# Side-chain swaps in a nanobody against a bacterial TIGR02450 family Trp-rich protein

An exposed β-strand poses a mixed chemical problem: its backbone offers hydrogen bonds, while its side chains alternate between polar and greasy. The site on this bacterial TIGR02450 family Trp-rich protein was mostly strand, with a loop proline and lysines nearby. All structures and binding effects described here were computed, not measured.

Target: MDYKKIINSKWTAVNVKNREKHFLVVEKIKKNDPHGILVDYLQIEAVLTKNIYQIPMEQIKDKSKWIVGWKRD

Starting nanobody: QVQLQESGGGLVQAGDSLRLSCTTSGSISSIQIMGWFRQAPGEEREFGASINVYGVTDYADSVKGRFTISRDNAKNTVYLQMNSLKAEDTAVYYCAAGENPYLLTENGYDYWGQGTQVTVSS

Computed backbone of the complex, before any changes:
């Protein structure tokens, strides 16, 4: 994945909770973590519920948590 | 079951400070994020601040730099320190709790307090 083009990318949660399986990246922001380190975050939207989550960008690269695309398992 | 109880609201003058508290009880092990929301008369409820189990905080632009959210895990209490209050901060303030530490949006919060009134006179 070219992470410079991550906005509007589609993702599938490996461990589905609250029936929130498919996600869309809607924004990228920078903020400090609790240790004061500036970190990239993604705002991701669950397609079904429209809930938005702000996760560290490095989490989206963890293949145990996220799969690229909207997958059907 | 989770219960949330807000306290600390009241009437203050512009420029004053006020600290809100939210104490949780019940099945609190499922709580991963705590937030403060506010609703002014005739307005939609809006996000104010949140703190998750990892200590990560987030703030609405309208309060950033003036409000501070913090947590005392020993007392199961989350605080909202509100400094440099303005008339625009007048609202009912709600404490809320959710089960996902990365949650930003109101609809994902599962548990809500009754609200506490904050009134800032000019």
């Amino acid at each position: 994945m070219d992470y410079k083009k991550i906005i509007n990318s589609k993702w599938t949660a490996v461990n589905v909770k609250n029936r929130e399986k498919h996600f869309l990246v809607v924004e990228k922001i920078k903020k400090n973590d609790p240790h004061g380190i500036l970190v990239d975050y993604l705002q991701i939207e669950a397609v079904l519920t429209k809930n938005i989550y702000q996760i560290p960008m490095e989490q989206i690269k963890d293949k145990s948590k996220w799969i690229v695309g909207w997958k059907r398992d | 079951q989770v219960q949330l109880q807000e306290s600390g609201g009241g009437l203050v003058q512009a420029g004053d400070s006020l600290r809100l508290s939210c104490t949780t009880s019940g099945s609190i092990s499922s709580i991963q994020i705590m937030g403060w929301f506010r609703q002014a008369p005739g307005e939609e409820r809006e996000f104010g601040a949140s703190i998750n189990v990892y200590g990560v905080t987030d703030y609405a632009d309208s309060v950033k730099g003036r409000f501070t959210i913090s947590r005392d895990n020993a007392k199961n209490t989350v605080y909202l320190q509100m400094n440099s209050l303005k008339a625009e901060d007048t609202a009912v303030y709600y404490c809320a709790a959710g089960e996902n530490p990365y949650l930003l949006t109101e609809n994902g919060y599962d548990y809500w307090g009754q609200g506490t009134q904050v009134t800032v006179s000019s």

Residues are numbered sequentially along each chain, not by an antibody scheme. In the starting model, binder CDR3 lay along the target's N51 to P56, with binder Y102 and L104 making backbone hydrogen bonds to target Q54 and I52, respectively. CDR2 met target K31, P34 and Q54. Each mutant was built on, and compared with, the best design so far.

## T105I

T105I was expected to hurt binding severely. Binder T105 had rested against target I52 and hydrogen-bonded to its backbone, whereas the mutant had no reliable docked structure. Isoleucine keeps threonine's branching but replaces its hydroxyl with hydrocarbon, probably a poor match for exposed backbone.

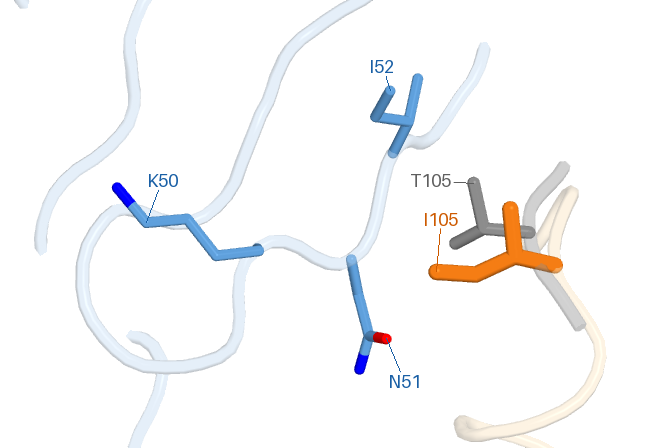
T105I beside target K50, N51 and I52, with the old side chain gray, the new one orange and target residues blue. These views use one predicted model apiece and draw its polar contacts as dashes; only those that persist from model to model count as bonds in the text.

## T57R + Y102Q

A large loss was predicted for T57R + Y102Q. Binder T57 had hydrogen-bonded to target K31 through its backbone, and binder Y102 had covered target Y53 to P56. The mutant could not be placed with confidence. Either a positive charge near K31 or the missing ring might have been responsible.

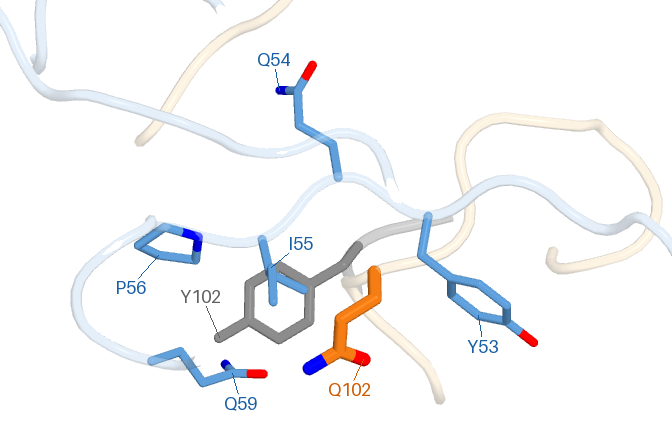
Y102Q with target Y53, Q54, I55, P56 and Q59.

## V53T + L103V

V53T + L103V was expected to help, and it became the best design so far. Binder position 53 had no persistent target contact before or after, and V103 lay against target Y53 as L103 had. Valine's branching suits an extended backbone, but the contacts did not explain the gain, and neither swap was tested alone.

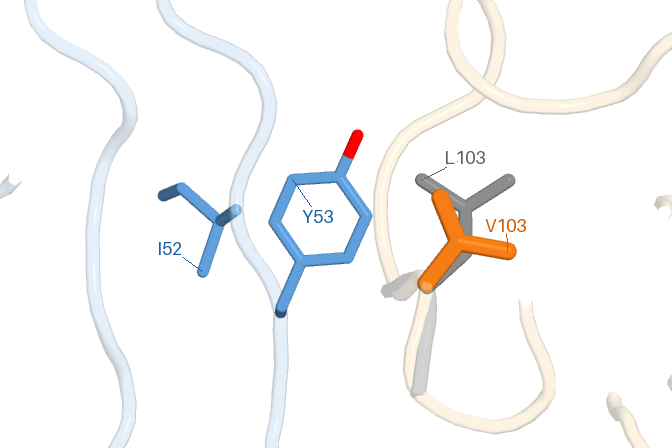
L103V next to target I52 and Y53.

## V56G + N107D

Together, V56G + N107D were expected to hurt badly. Binder V56 had leaned on target P34, while binder N107 had only grazed target N51. No dependable binding mode emerged after this simultaneous loss of a nonpolar side chain and addition of a charge.

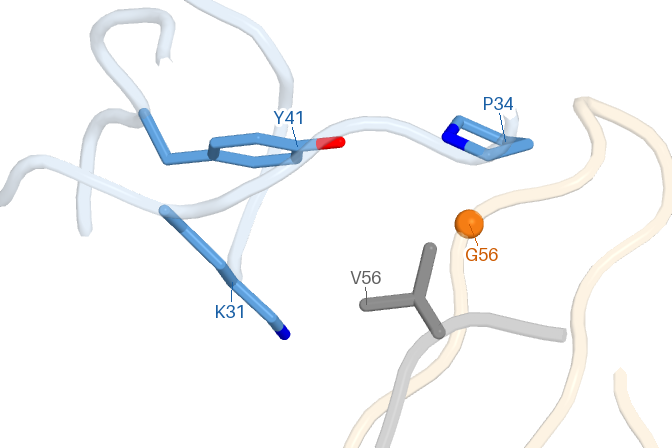
V56G near target K31, P34 and Y41.

## T105S

T105S was expected to hurt. Like threonine, binder S105 touched target I52 and hydrogen-bonded to its backbone and to N51, and it even added contacts with both residues. The contacts thus left the decline unexplained. Given the isoleucine result, the position may need both a hydroxyl and threonine's shape-restricting methyl group.

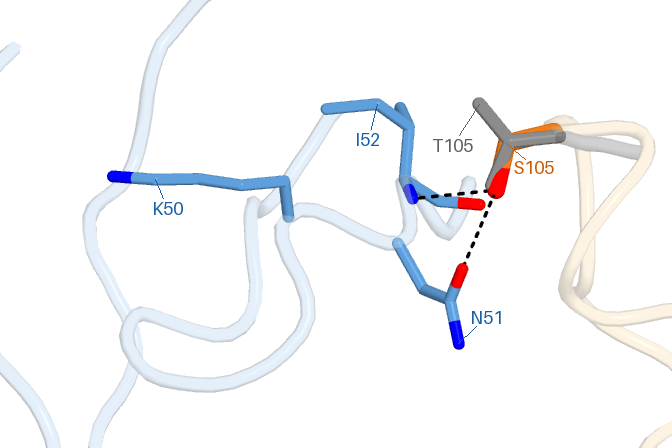
T105S alongside target K50, N51 and I52.

## Y54F + G108F

The prediction for Y54F + G108F was sharply unfavorable. Binder Y54 and G108 had only brushed target P34 and N51, respectively, and the mutant's placement was uncertain. A ring in place of glycine could have crowded the loop, though the lost tyrosine hydroxyl could not be ruled out.

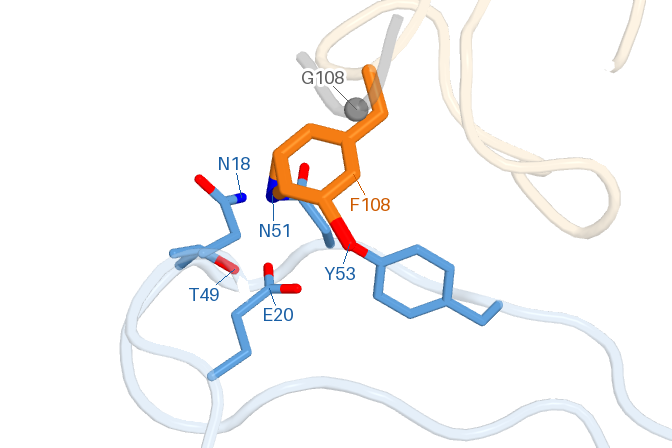
G108F among target N18, E20, T49, N51 and Y53.

## Y54L + G108R

Y54L + G108R was also expected to hurt greatly. The same light contacts with target P34 and N51 gave way to an unreliable model. Both mutants put bulk at binder position 108, but both also altered binder Y54, so the cause remained open.

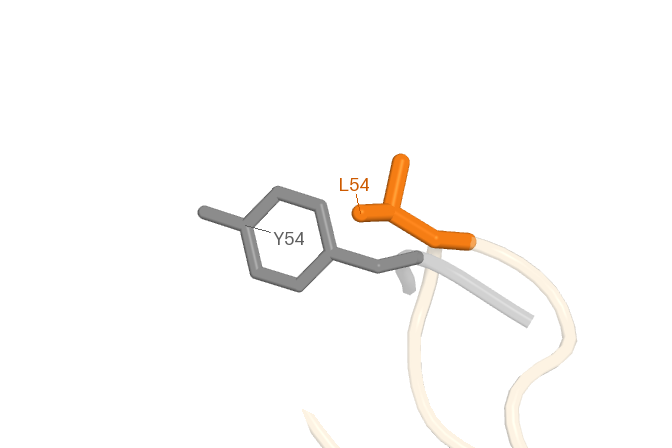
Y54L overlaid on the earlier design's pose, with no target residue near enough to draw.

## T105H

With T105H, predicted binding fell steeply. Binder T105 had hydrogen-bonded to target N51 and the I52 backbone, and no credible complex was found with histidine. Although polar, its ring is probably too large to reproduce threonine's close fit.

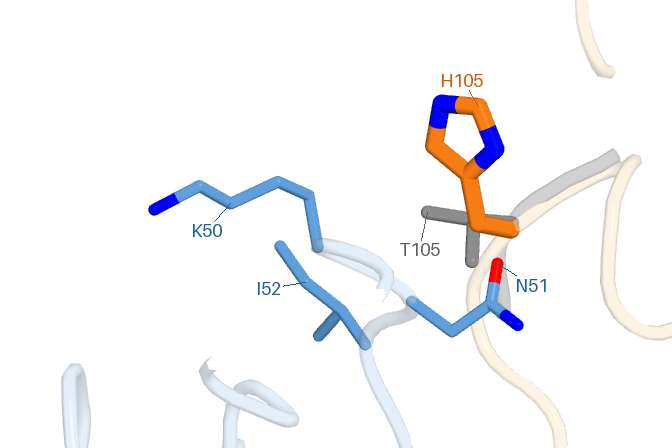
T105H overlaid on the earlier design's pose, near target K50, N51 and I52.

## Y102R

Y102R was expected to do substantial harm. Binder Y102 had lain across target Q54, I55 and P56, pairing with the Q54 backbone, but the mutant lacked a trustworthy pose. A flexible, charged arginine was presumably a poor substitute for a flat ring on this partly nonpolar patch.

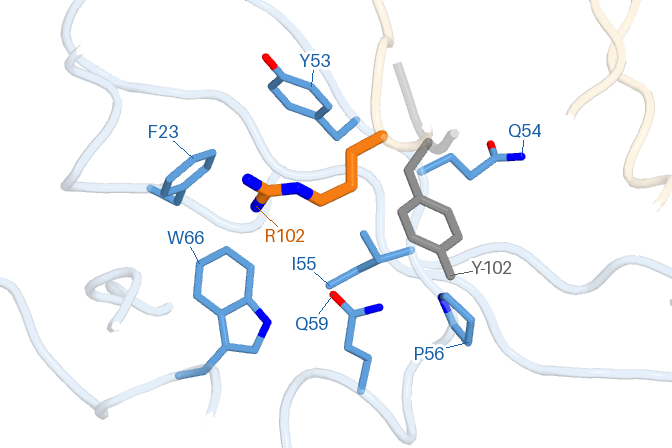
Y102R overlaid on the earlier design's pose, with target F23, Y53 to P56, Q59 and W66.

## D58N

D58N was expected to help and was carried forward alongside V53T + L103V. Binder D58 had formed a salt bridge with target K31 and a hydrogen bond with Q54, while N58 hydrogen-bonded to both. A neutral amide may have preserved this network at a lower cost of shedding water.

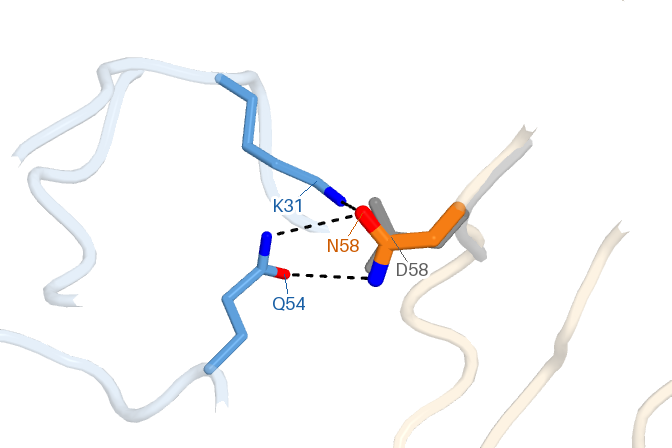
D58N facing target K31 and Q54.

## N100W + Y102L

For N100W + Y102L, the expected damage was large. Binder N100 had touched target Y53, and binder Y102 had spanned target Y53 to P56, now also hydrogen-bonding to Q59. The mutant did not dock convincingly. Added bulk at 100 or the lost ring at 102 could each have contributed.

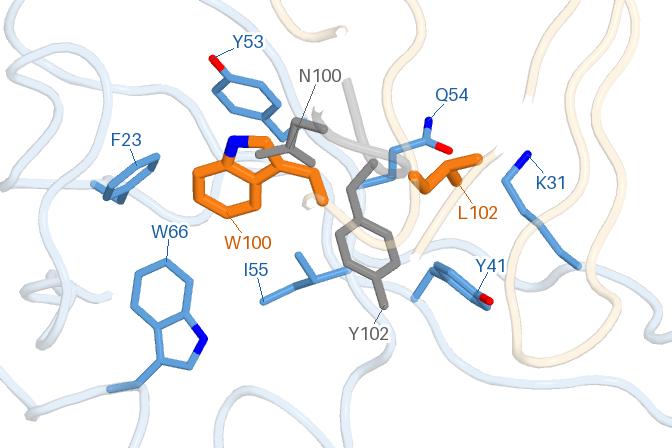
N100W + Y102L with target F23, K31, Y41, Y53, Q54, I55 and W66.

## N58M

N58M was expected to hurt considerably. Binder M58 still touched target Q54 but lost asparagine's hydrogen bonds to K31 and Q54. Since aspartate had also engaged both residues, this position appeared to need a short polar group.

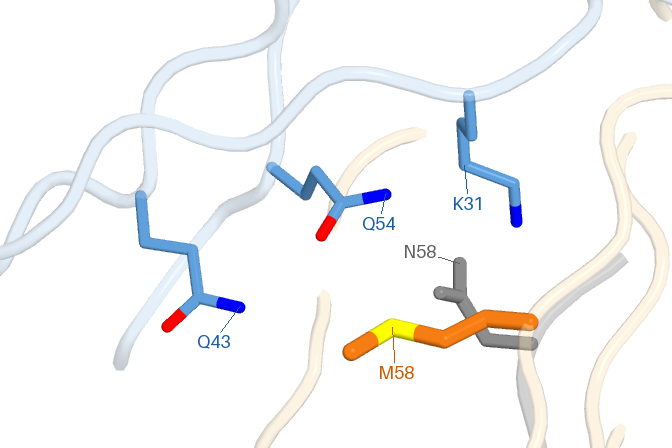
N58M near target K31, Q43 and Q54.

## Y102S

Y102S brought a large predicted loss. Binder S102 kept the backbone pairing with target Q54, added a side-chain hydrogen bond to that backbone and touched Y53. However, the packing against Q54, I55 and P56 disappeared, as did the bond to Q59. Backbone bonding apparently could not replace the ring's coverage.

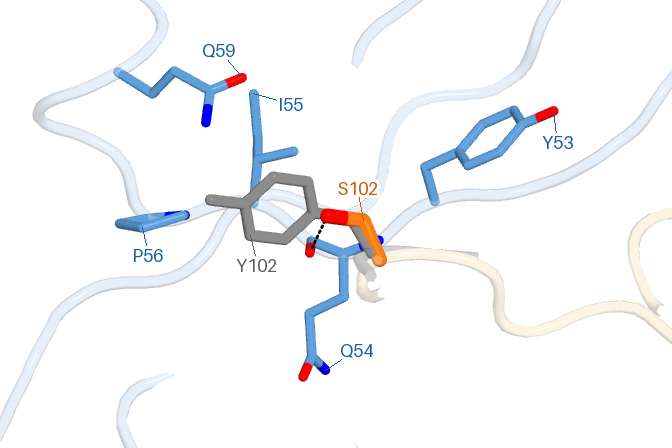
Y102S against target Y53, Q54, I55, P56 and Q59.

## V56G

On its own, V56G was expected to hurt. Binder V56 had nestled against target P34, which glycine scarcely reached, suggesting that this small nonpolar contact mattered. The loss was milder than with V56G + N107D, although that mutant had a different parent.

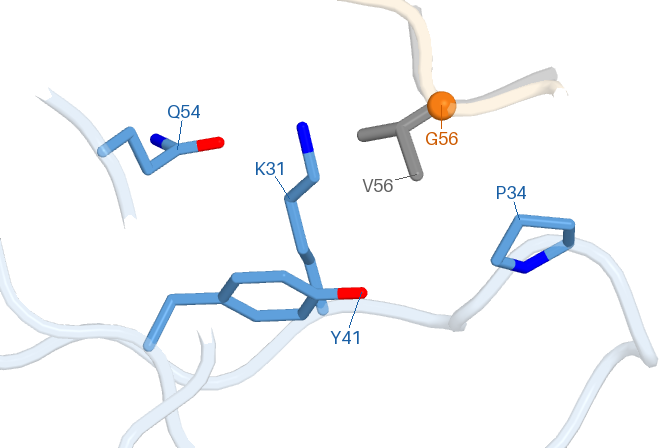
V56G with target K31, P34, Y41 and Q54.

## G108L

G108L was expected to hurt heavily. Binder G108 had made a backbone hydrogen bond to target N51, whereas leucine pressed against N51 and Y53. Binder N107 gained a hydrogen bond to N51, but binder T105 lost its own, along with its packing against target I52. Bulk at 108 seemed to disturb the loop, consistent with the phenylalanine and arginine mutants.

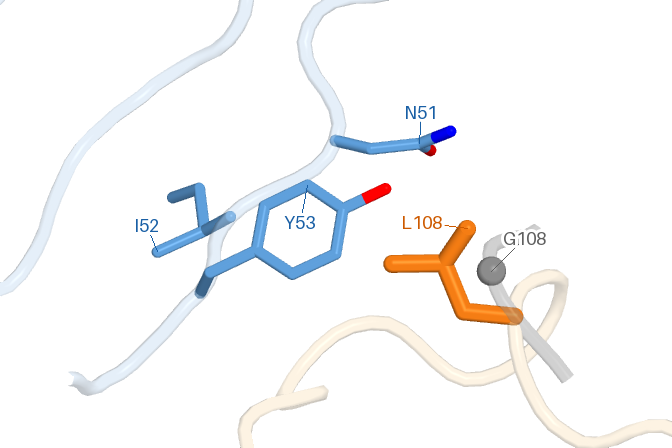
G108L beside target N51, I52 and Y53.

## N100T

Predicted binding dropped sharply with N100T. Binder N100 had rested on target Y53, and the mutant gave no reliable complex. That contact alone did not explain so large an effect; asparagine may have supported the shape of CDR3.

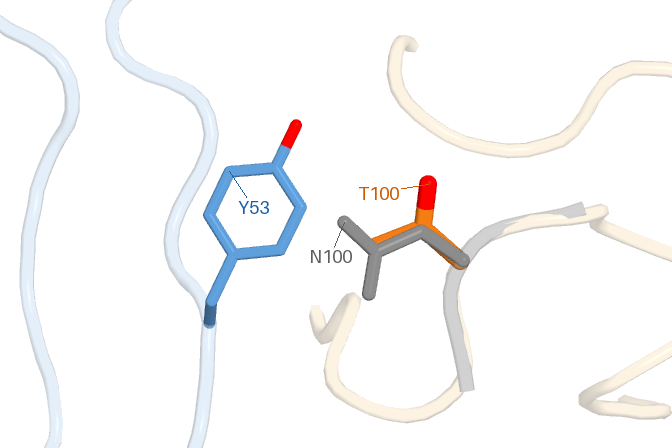
N100T next to target Y53.

## The final design and the target's preferences

The best design overall carried V53T + L103V + D58N. It was predicted to bind far better than the starting nanobody, although its modelled interface was only moderately confident.

Final nanobody: QVQLQESGGGLVQAGDSLRLSCTTSGSISSIQIMGWFRQAPGEEREFGASINTYGVTNYADSVKGRFTISRDNAKNTVYLQMNSLKAEDTAVYYCAAGENPYVLTENGYDYWGQGTQVTVSS

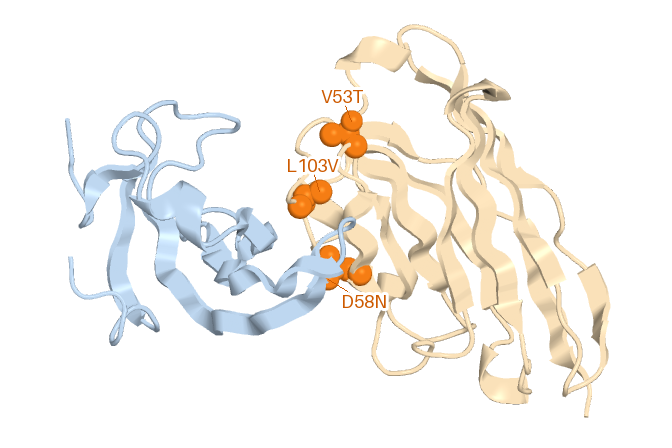
The final complex, with the target pale blue, the binder pale orange and side chains that differ from the start as orange spheres.

The predictions favored a CDR3 that paired with the target's I52 to Q54 backbone and covered the neighboring side chains. On the binder, that meant tyrosine at 102 over target I55 and P56, threonine at 105 beside N51 and I52, asparagine at 100 against Y53, and glycine at 108. Binder L104 contacted target Q43 and I52 to Q54 but was never varied, and V103 was favored only in company with T53.

In CDR2, the predictions favored nonpolar valine at 56 against target P34 and neutral, hydrogen-bonding asparagine at 58 between target K31 and Q54, with binder T57's backbone also holding K31. They argued against removing the ring at 102, enlarging 105 or 108, trimming 56 or 105, and making 58 nonpolar.